# Designing a minibinder for the arginine-rich face of RaiA

An arginine near the end of a helix, with a second arginine right beside it, marks this site on RaiA, the bacterial ribosome-associated translation inhibitor. The binder is a helical protein of 94 residues. All structures and binding effects described here come from computation, so however plausible they look, none has been measured.

Target sequence: MRIDLTGTNIEINGELRALVAKRFAKIKRRVPEDVHCEVILAEEHNPKIAEGQKAEANLHIKGGTINAKAHERDMAAAVGRIADEVVRQLNRRGDRARARSRAGADTIRHGHPGSAV

Starting binder: DDENRAILIAKIENTADKLIRAIADIAKGSGKQRKFYKNRFFDLADIFFDLVDDFEEEVEKITSKAAKAEAKAKQKPFDSLAKPFRKLKYRLLD

A model of the two together, with the target as the first chain:
């Protein structure tokens, strides 16, 4: 997975790059190596906004794009939330594919698993 | 900590063995048997990825430099195994 990391009102430094790489390891584990991901980090400078740290991901996979956004007080929390949401959406895509396969027109009866002993 | 990591290693290895068997069963099966083994493969793959996530999380809690490096060396083979499993998962979702 290639990550294009950009900032709005925030400098993308080595610490932020390491944070994103660390938190996105779970996504990297689940997707092909040629998958492109855009990550956009933003900081709201207005001190009256309590959750001024924004994170967005756009994961470009076969069959479409997964988008996740979060607003938090802390950038690590925002990045963690979008990573978790991307994983949840990846799992839902797999669940929908399995449900369609089980409901396929070719089979009326369910197969039984062989005993693993 | 050390107990939690040992439990996770055993679960990851057992799940990987089940994944390898499911792949072989997909290759041998036909019709509804193949569909059943594909669904088993998808479930096992997601479990495998979740277990490796949990193991990595436990590794990050280690404070000793030497112990952390040893645990990261244990993680590396699991991430190497994740590559063919995720590749096959995406091929079978077609």
């Amino acid at each position: 997975m290639r990550i294009d990391l950009t900032g709005t009102n925030i400098e993308i430094n080595g610490e932020l790059r390491a944070l994103v790489a660390k938190r996105f390891a779970k996504i990297k584990r689940r997707v092909p190596e040629d998958v492109h991901c855009e990550v956009i980090l933003a900081e709201e400078h207005n001190p009256k906004i309590a959750e001024g740290q924004k994170a967005e991901a756009n994961l470009h996979i076969k069959g479409g794009t997964i988008n996740a956004k979060a607003h938090e007080r802390d950038m690590a929390a925002a990045v963690g939330r979008i990573a978790d949401e991307v994983v949840r959406q990846l799992n839902r895509r797999g669940d929908r594919a399995r449900a369609r396969s089980r409901a396929g027109a070719d089979t009326i009866r369910h197969g039984h698993p062989g005993s693993a002993v | 900590d050390d107990e939690n990591r040992a439990i996770l290693i055993a679960k990851i290895e057992n799940t990987a063995d089940k994944l390898i068997r499911a792949i072989a069963d997909i290759a041998k099966g036909s019709g509804k048997q193949r569909k059943f083994y594909k669904n088993r493969f998808f479930d096992l793959a997601d479990i495998f990825f979740d277990l490796v996530d949990d193991f990595e999380e436990e590794v990050e809690k280690i404070t000793s430099k030497a112990a952390k490096a040893e645990a990261k060396a244990k993680q590396k083979p699991f991430d190497s195994l994740a590559k063919p499993f995720r590749k096959l998962k995406y091929r079978l979702l077609d």

That arginine is the target's Arg29, and its neighbor is Arg30. A loop carrying Val31, Pro32 and Glu33 follows them, and another target helix presents Arg98, Ser101 and Arg102. The binder meets these surfaces with its second and third helices. Each variant is made from the best design so far and compared with it.

## The Glu33 edge and the binder's first helix

Lys83, on the binder's third helix, forms a salt bridge with the target's Glu33. Would the K83Y variant bind better or worse than the starting design? Far worse, by prediction. The tyrosine packs against Glu33 and hydrogen-bonds to it, but the binder shifts. Its Glu57 gains a salt bridge to the target's Lys26, while its Asp43 and Glu57 come close to the target's Asp95 and Asp84, respectively. Repulsion in this new pose may matter more than the lost lysine.

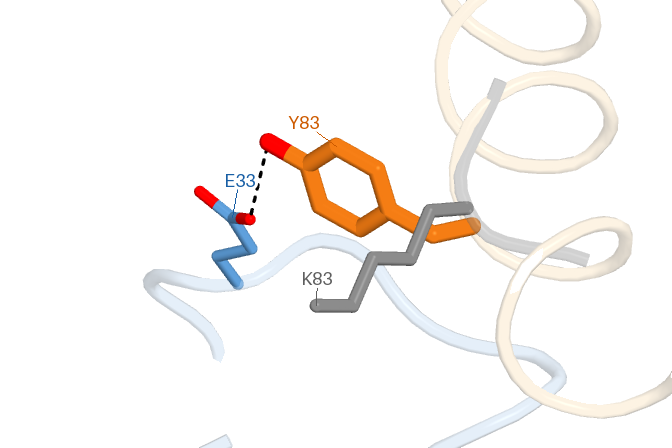
K83Y beside the target's Glu33, with the old binder laid onto the new pose; old side chains are gray, new ones orange and target residues blue. Each close-up shows one of several predicted models, with close polar atoms joined by dashes; the description keeps to bonds found in a majority of the models.

Asp2, on the binder's first helix, has no lasting contact with the target. Is the D2E variant a poorer binder? No, it is predicted to be equivalent. The pose moves, but the glutamate also stays clear of RaiA, which probably explains the tie. The starting design is kept.

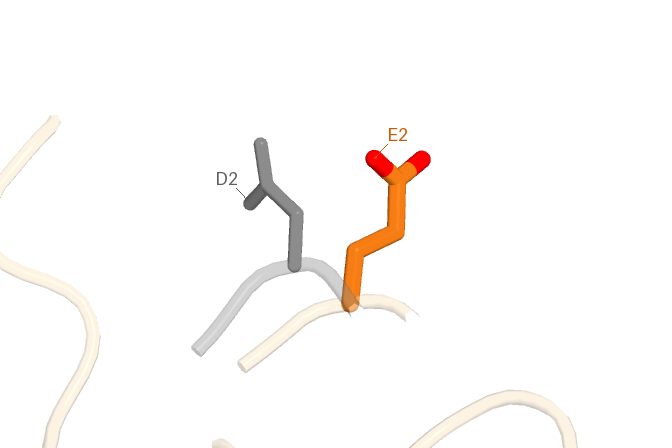
D2E, with no target residue near enough to draw.

## Around Arg29 and Lys22

The binder's Asn39 rests against the target's Arg98, and its Asp79 pairs with Arg29. Does N39L+D79Y compromise binding? Yes, the prediction is much poorer, and no reliable bound arrangement emerges. Removing an acid from Arg29 is a plausible cause, but the mutations cannot be separated here.

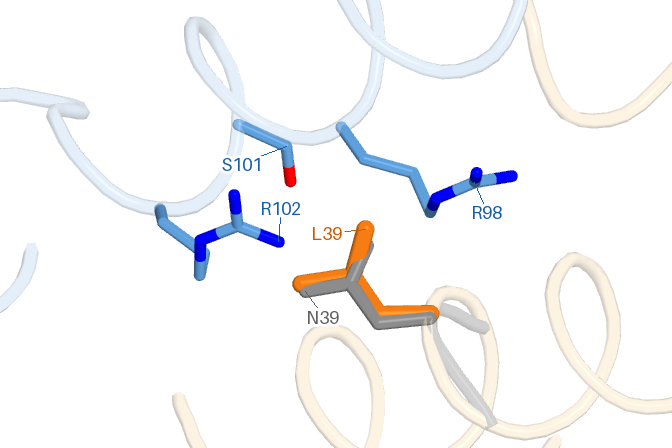
N39L near the target's Arg98, Ser101 and Arg102, with the variant laid onto the earlier design's pose.

The binder's Phe36 makes no steady contact, whereas its Glu60 packs against the target's Lys22 and forms a salt bridge with it. Where does F36R+E60R stand relative to the best design so far? Behind it in predicted binding. The new Arg36 finds no partner, and Arg60 ends up near the target's Arg23 and Lys26 in a shifted pose. Trading attraction for repulsion at position 60 is the likelier explanation, though neither mutation is tested alone.

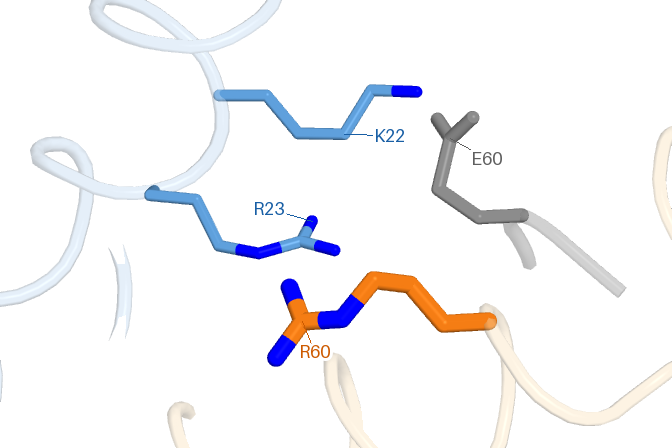
E60R with the target's Lys22 and Arg23.

Glu56 of the binder forms a salt bridge with the target's Arg29. Would E56Q help or hurt the interaction? It is predicted to hurt. Glutamine keeps a hydrogen bond to Arg29, and as the pose shifts, the binder's Tyr90 gains one to the backbone of the target's Arg30. Since the amide is about the size of the acid, the missing charge is probably what counts.

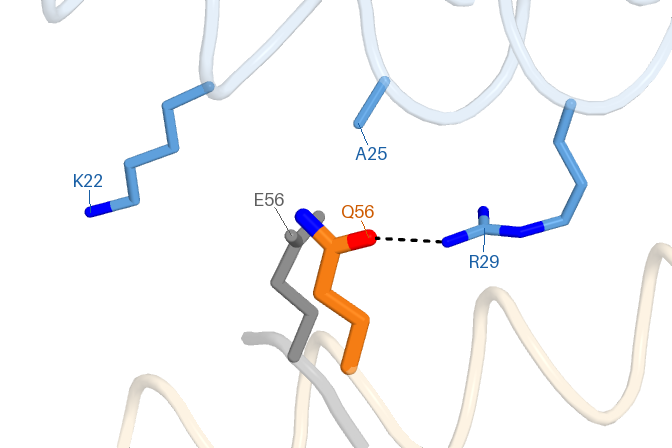
E56Q with the target's Lys22, Ala25 and Arg29.

The binder's Phe49 lies against both Arg29 and Arg30 of the target. Does F49L hurt binding? Yes, modelled binding weakens. The binder resettles, its Arg86 and Tyr90 gain hydrogen bonds to the target's backbone, and the leucine touches only Arg30. Arginine offers a long stem and a flat head to pack against, and in this pose the smaller side chain apparently leaves Arg29 less well covered.

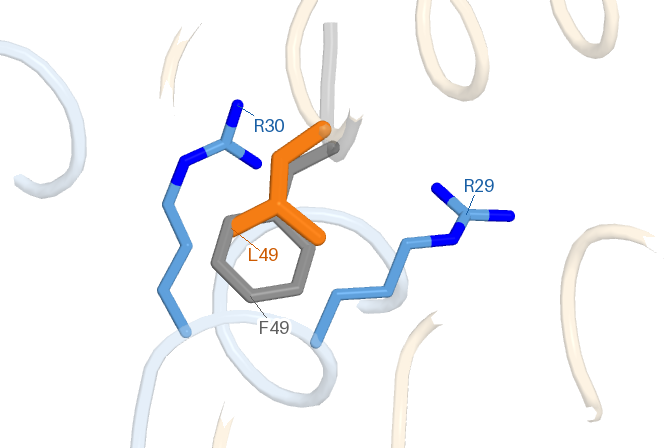
F49L against the target's Arg29 and Arg30.

## Ser101, Arg29 and the target's loop

Lys35, on the binder's second helix, only grazes the target's Ser101. Would the K35E variant bind better or worse? Better, according to the prediction. The glutamate accepts a hydrogen bond from Ser101. It also replaces a positive charge with a negative one near the target's Arg98 and Arg102, which may be the larger benefit. This variant becomes the best design so far.

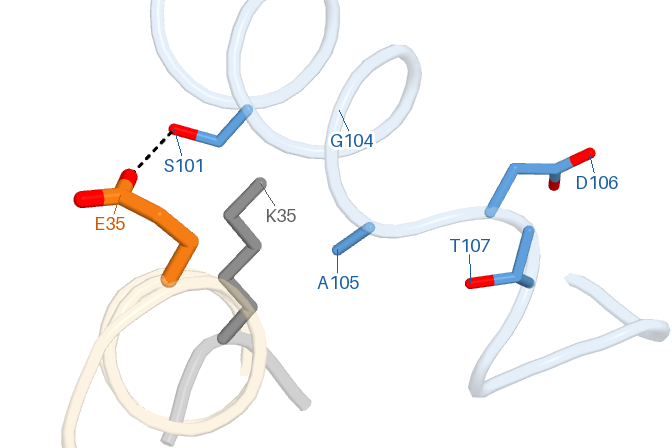
K35E with the target's Ser101, Gly104, Ala105, Asp106 and Thr107.

The binder's Asp79 reaches from the third helix to form a salt bridge with the target's Arg29. Is the D79W variant a poorer binder? Yes, it is predicted to be far poorer, and its placement on the target is uncertain. This mutation stands alone, so position 79 is responsible. A bulky, uncharged ring presumably cannot replace the small acid beside the arginine.

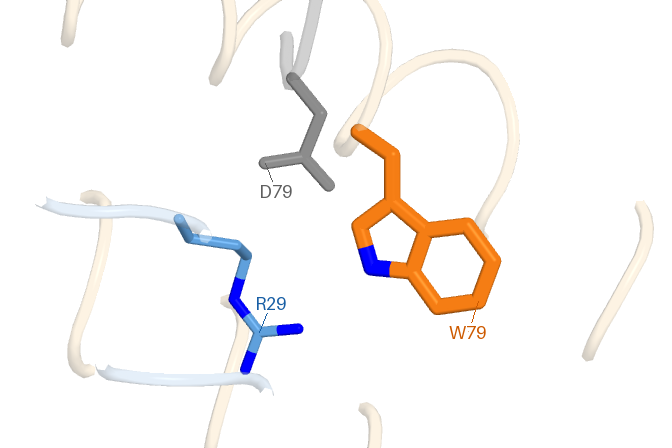
D79W beside the target's Arg29.

The binder's Asn39 touches the target's Arg98. Its Arg86 packs on Arg30 and Val31, hydrogen-bonds to the Val31 backbone and pairs with Glu33. Does N39Q+R86Q compromise binding? Yes, the predicted interaction is weaker. In a shifted pose, Gln39 has no steady partner, while Gln86 keeps the packing and backbone bond but lacks the salt bridge. The decline cannot be assigned to either mutation.

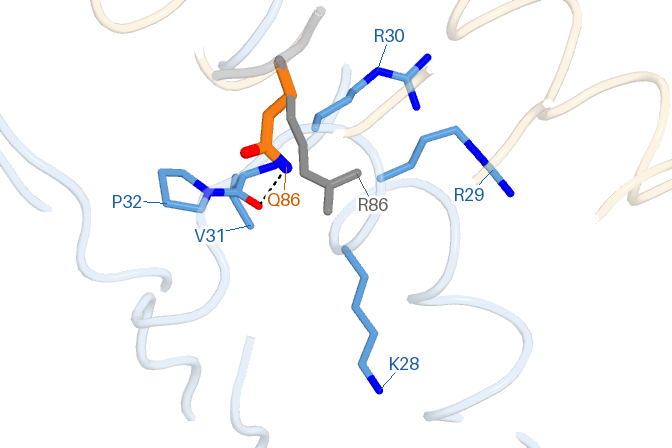
R86Q with the target's Lys28 through Pro32, with the old binder laid onto the new pose.

Besides the bridge from the binder's Asp79 to the target's Arg29, the third helix offers Leu93, which brushes the target's Gly94 and Ala97. Where does D79N+L93I stand? Far behind in predicted binding, with no dependable pose. Asparagine nearly matches aspartate in shape, which suggests that the charge matters, though L93I may contribute. Every variant that replaces Asp79 has fared very poorly.

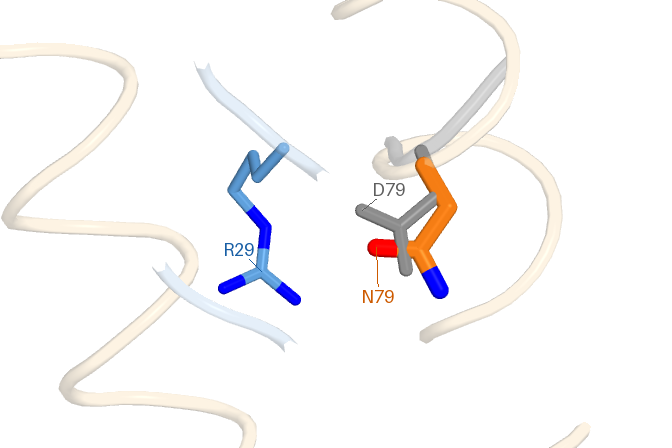
D79N beside the target's Arg29, with the variant laid onto the earlier design's pose.

The binder's Glu35 hydrogen-bonds to the target's Ser101, and its Phe36 has no regular partner. Would E35D+F36Y help or hurt? Neither, really, in the prediction. Neither new side chain holds a contact. Elsewhere, the binder's Tyr90 gains packing on the target's Ile61, and its Lys83 loses the bridge to Glu33. The tie fits the idea that charge at position 35 matters more than the hydrogen bond. The K35E design is kept.

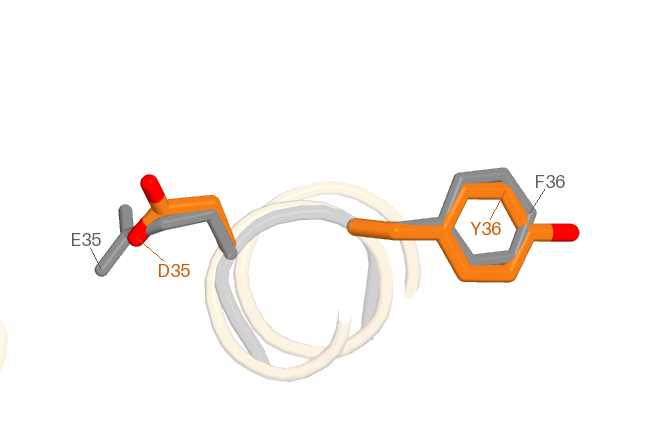
E35D+F36Y, with the old binder laid onto the new pose and no target residue near enough to draw.

The binder's Arg86 lies along the target's Arg30 and Val31, bonding to the Val31 backbone and bridging to Glu33. Does R86T hurt binding? No, it is predicted to help. Threonine gives up the salt bridge, but hydrogen-bonds to the backbone of Arg29 and packs on Arg30, Val31 and Pro32. A short, branched side chain with a hydroxyl seems to fit this turn more snugly than a long one. R86T joins K35E in the best design so far.

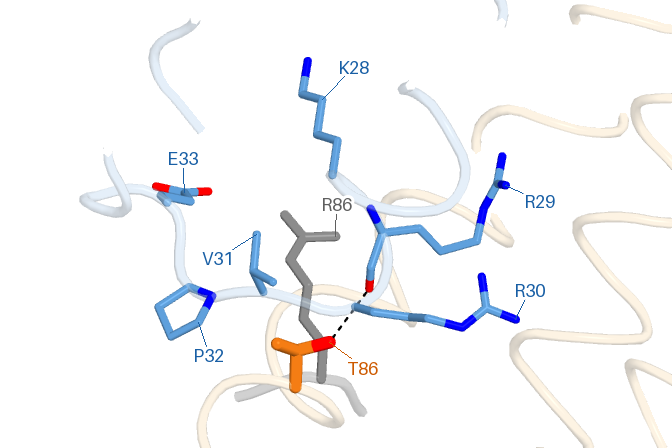
R86T with the target's Lys28 through Glu33.

## Along the binder's second helix

In this design, the binder's Phe36 just skims the target's Ala105. Would the F36Q variant bind better or worse? Neither; predicted binding is about the same. Glutamine makes no lasting contact, and the ring probably had little to contribute. Phe36 stays.

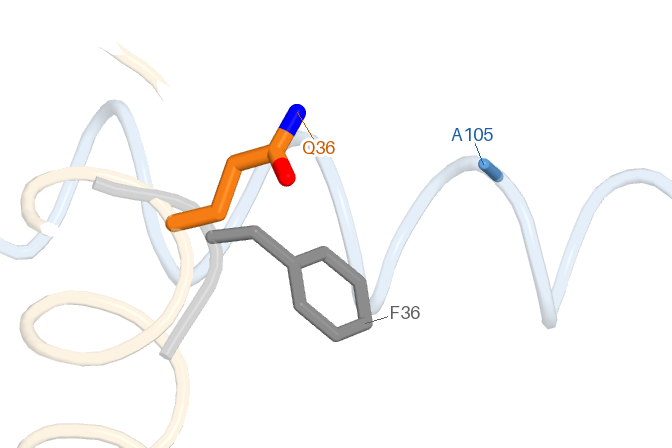
F36Q near the target's Ala105.

The binder's Asp50 pairs with the target's Arg30, and its Asp53 with both Arg29 and Arg30. Is D50E+D53A a poorer binder? Yes, much poorer by prediction, and it cannot be placed on the target with confidence. Alanine removes an acid shared by the arginines, while glutamate lengthens the neighboring one. Either could disrupt the charge pairing.

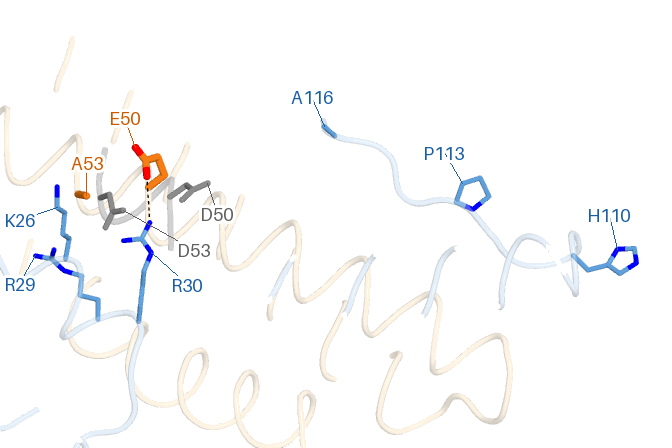
D50E+D53A with the target's Lys26, Arg29 and Arg30 among the residues drawn.

The binder's Asn39 now packs on the target's Arg98 and hydrogen-bonds to Ser101, while its Phe49 covers Arg29 and Arg30. Does N39Q+F49L compromise binding? No, it is predicted to strengthen it. The pose shifts, and Gln39 hydrogen-bonds to the side chain and backbone of Arg98, as well as bonding to and packing on Arg102. Leu49 touches both Arg29 and Arg30. The binder's Glu35 gains packing on Arg102 and Ala105, and its Ala82 on Arg29. Its Thr86 leaves Pro32, and its Asp46 moves away from the target's Asp95.

Both mutations appeared earlier in weaker variants. Together, and alongside K35E and R86T, they may permit a pose that suits them, though neither can take the credit alone. Both are carried forward.

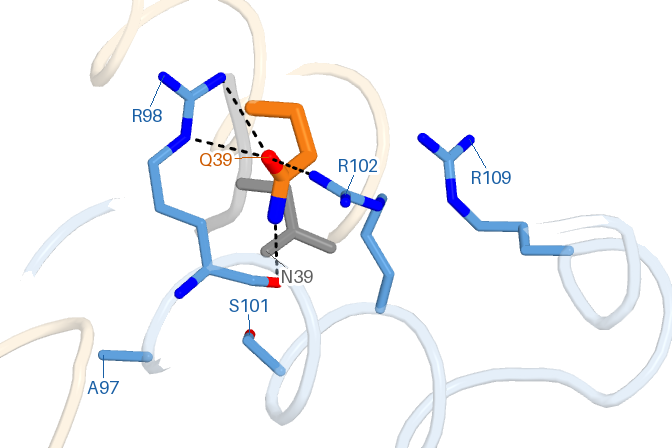
N39Q with the target's Ala97, Arg98, Ser101, Arg102 and Arg109.

## Glu33 and Arg98

The binder's Lys83 packs against the target's Glu33 and forms a salt bridge with it. Where does K83Y stand relative to the current design? Level with it in predicted binding. Tyrosine keeps the packing, and the binder's Glu35 and Gln39 gain hydrogen bonds involving backbone atoms with the target's Arg102 and Arg98. The same mutation was very costly in the starting design, but this time the pose holds, perhaps because the remodelled interface depends less on this edge. Lys83 is retained.

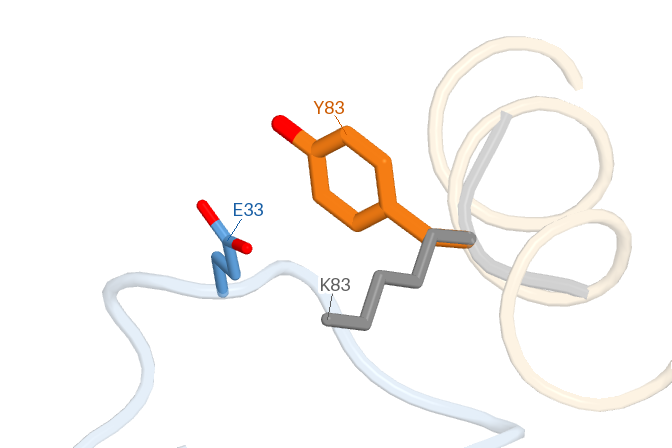
K83Y beside the target's Glu33.

The binder's Phe42 packs against the target's Arg98. Would F42E help or hurt the interaction? It is predicted to hurt badly. The glutamate hardly reaches Arg98, and although the binder's Gln39 gains packing there, its Glu35 loses Ser101, Arg102 and Ala105. With the binder's Asp43 and Asp46 already pairing with Arg98, a broad surface is probably more useful here than another acid.

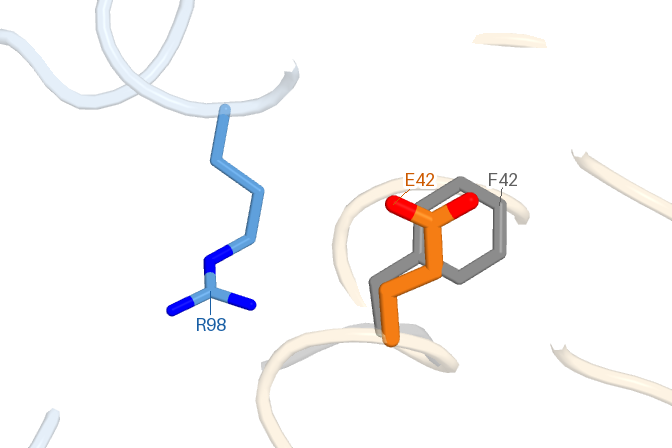
F42E beside the target's Arg98, with the old binder laid onto the new pose.

## The whole interface

The best design overall is K35E+N39Q+F49L+R86T. It is predicted to bind far better than the starting design, and its interface is modelled with confidence.

Final binder: DDENRAILIAKIENTADKLIRAIADIAKGSGKQREFYKQRFFDLADIFLDLVDDFEEEVEKITSKAAKAEAKAKQKPFDSLAKPFTKLKYRLLD

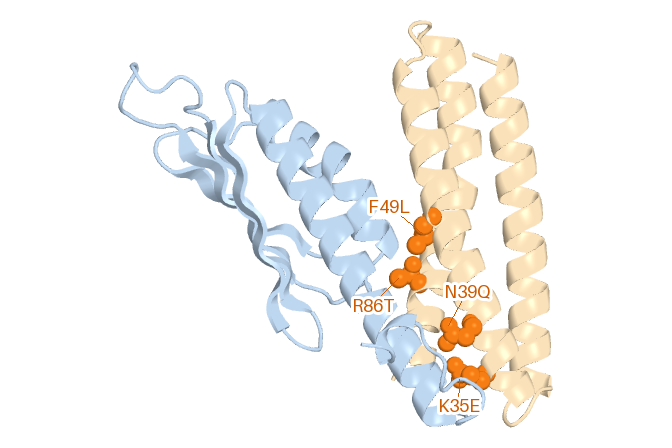
The final complex, with the target pale blue, the binder pale orange and the side chains that differ from the start as orange spheres.

The predictions favor a binder that surrounds the target's Arg29 and Arg30 with acids, at binder positions 50, 53, 56 and 79, and meets Lys22 with Glu60. The evidence is most direct for Glu56 and Asp79, since the others were changed only in pairs. Position 49 supplies hydrophobic packing, with the choice of leucine or phenylalanine depending on the rest of the design.

Facing the target's Arg98 helix, the predictions favor a ring at binder position 42 beside Asp43 and Asp46, an acid at 35 and, in the final setting, a glutamine at 39. Against the target's loop, they favor a compact threonine at 86, with the untested Tyr90 packing nearby. Positions 2 and 36 appear to contribute little, and the need for Lys83 depends on context.

They disfavor neutralizing the acids around Arg29, placing positive charge near the target's basic residues, and trading the packing on Arg98 for one more acid.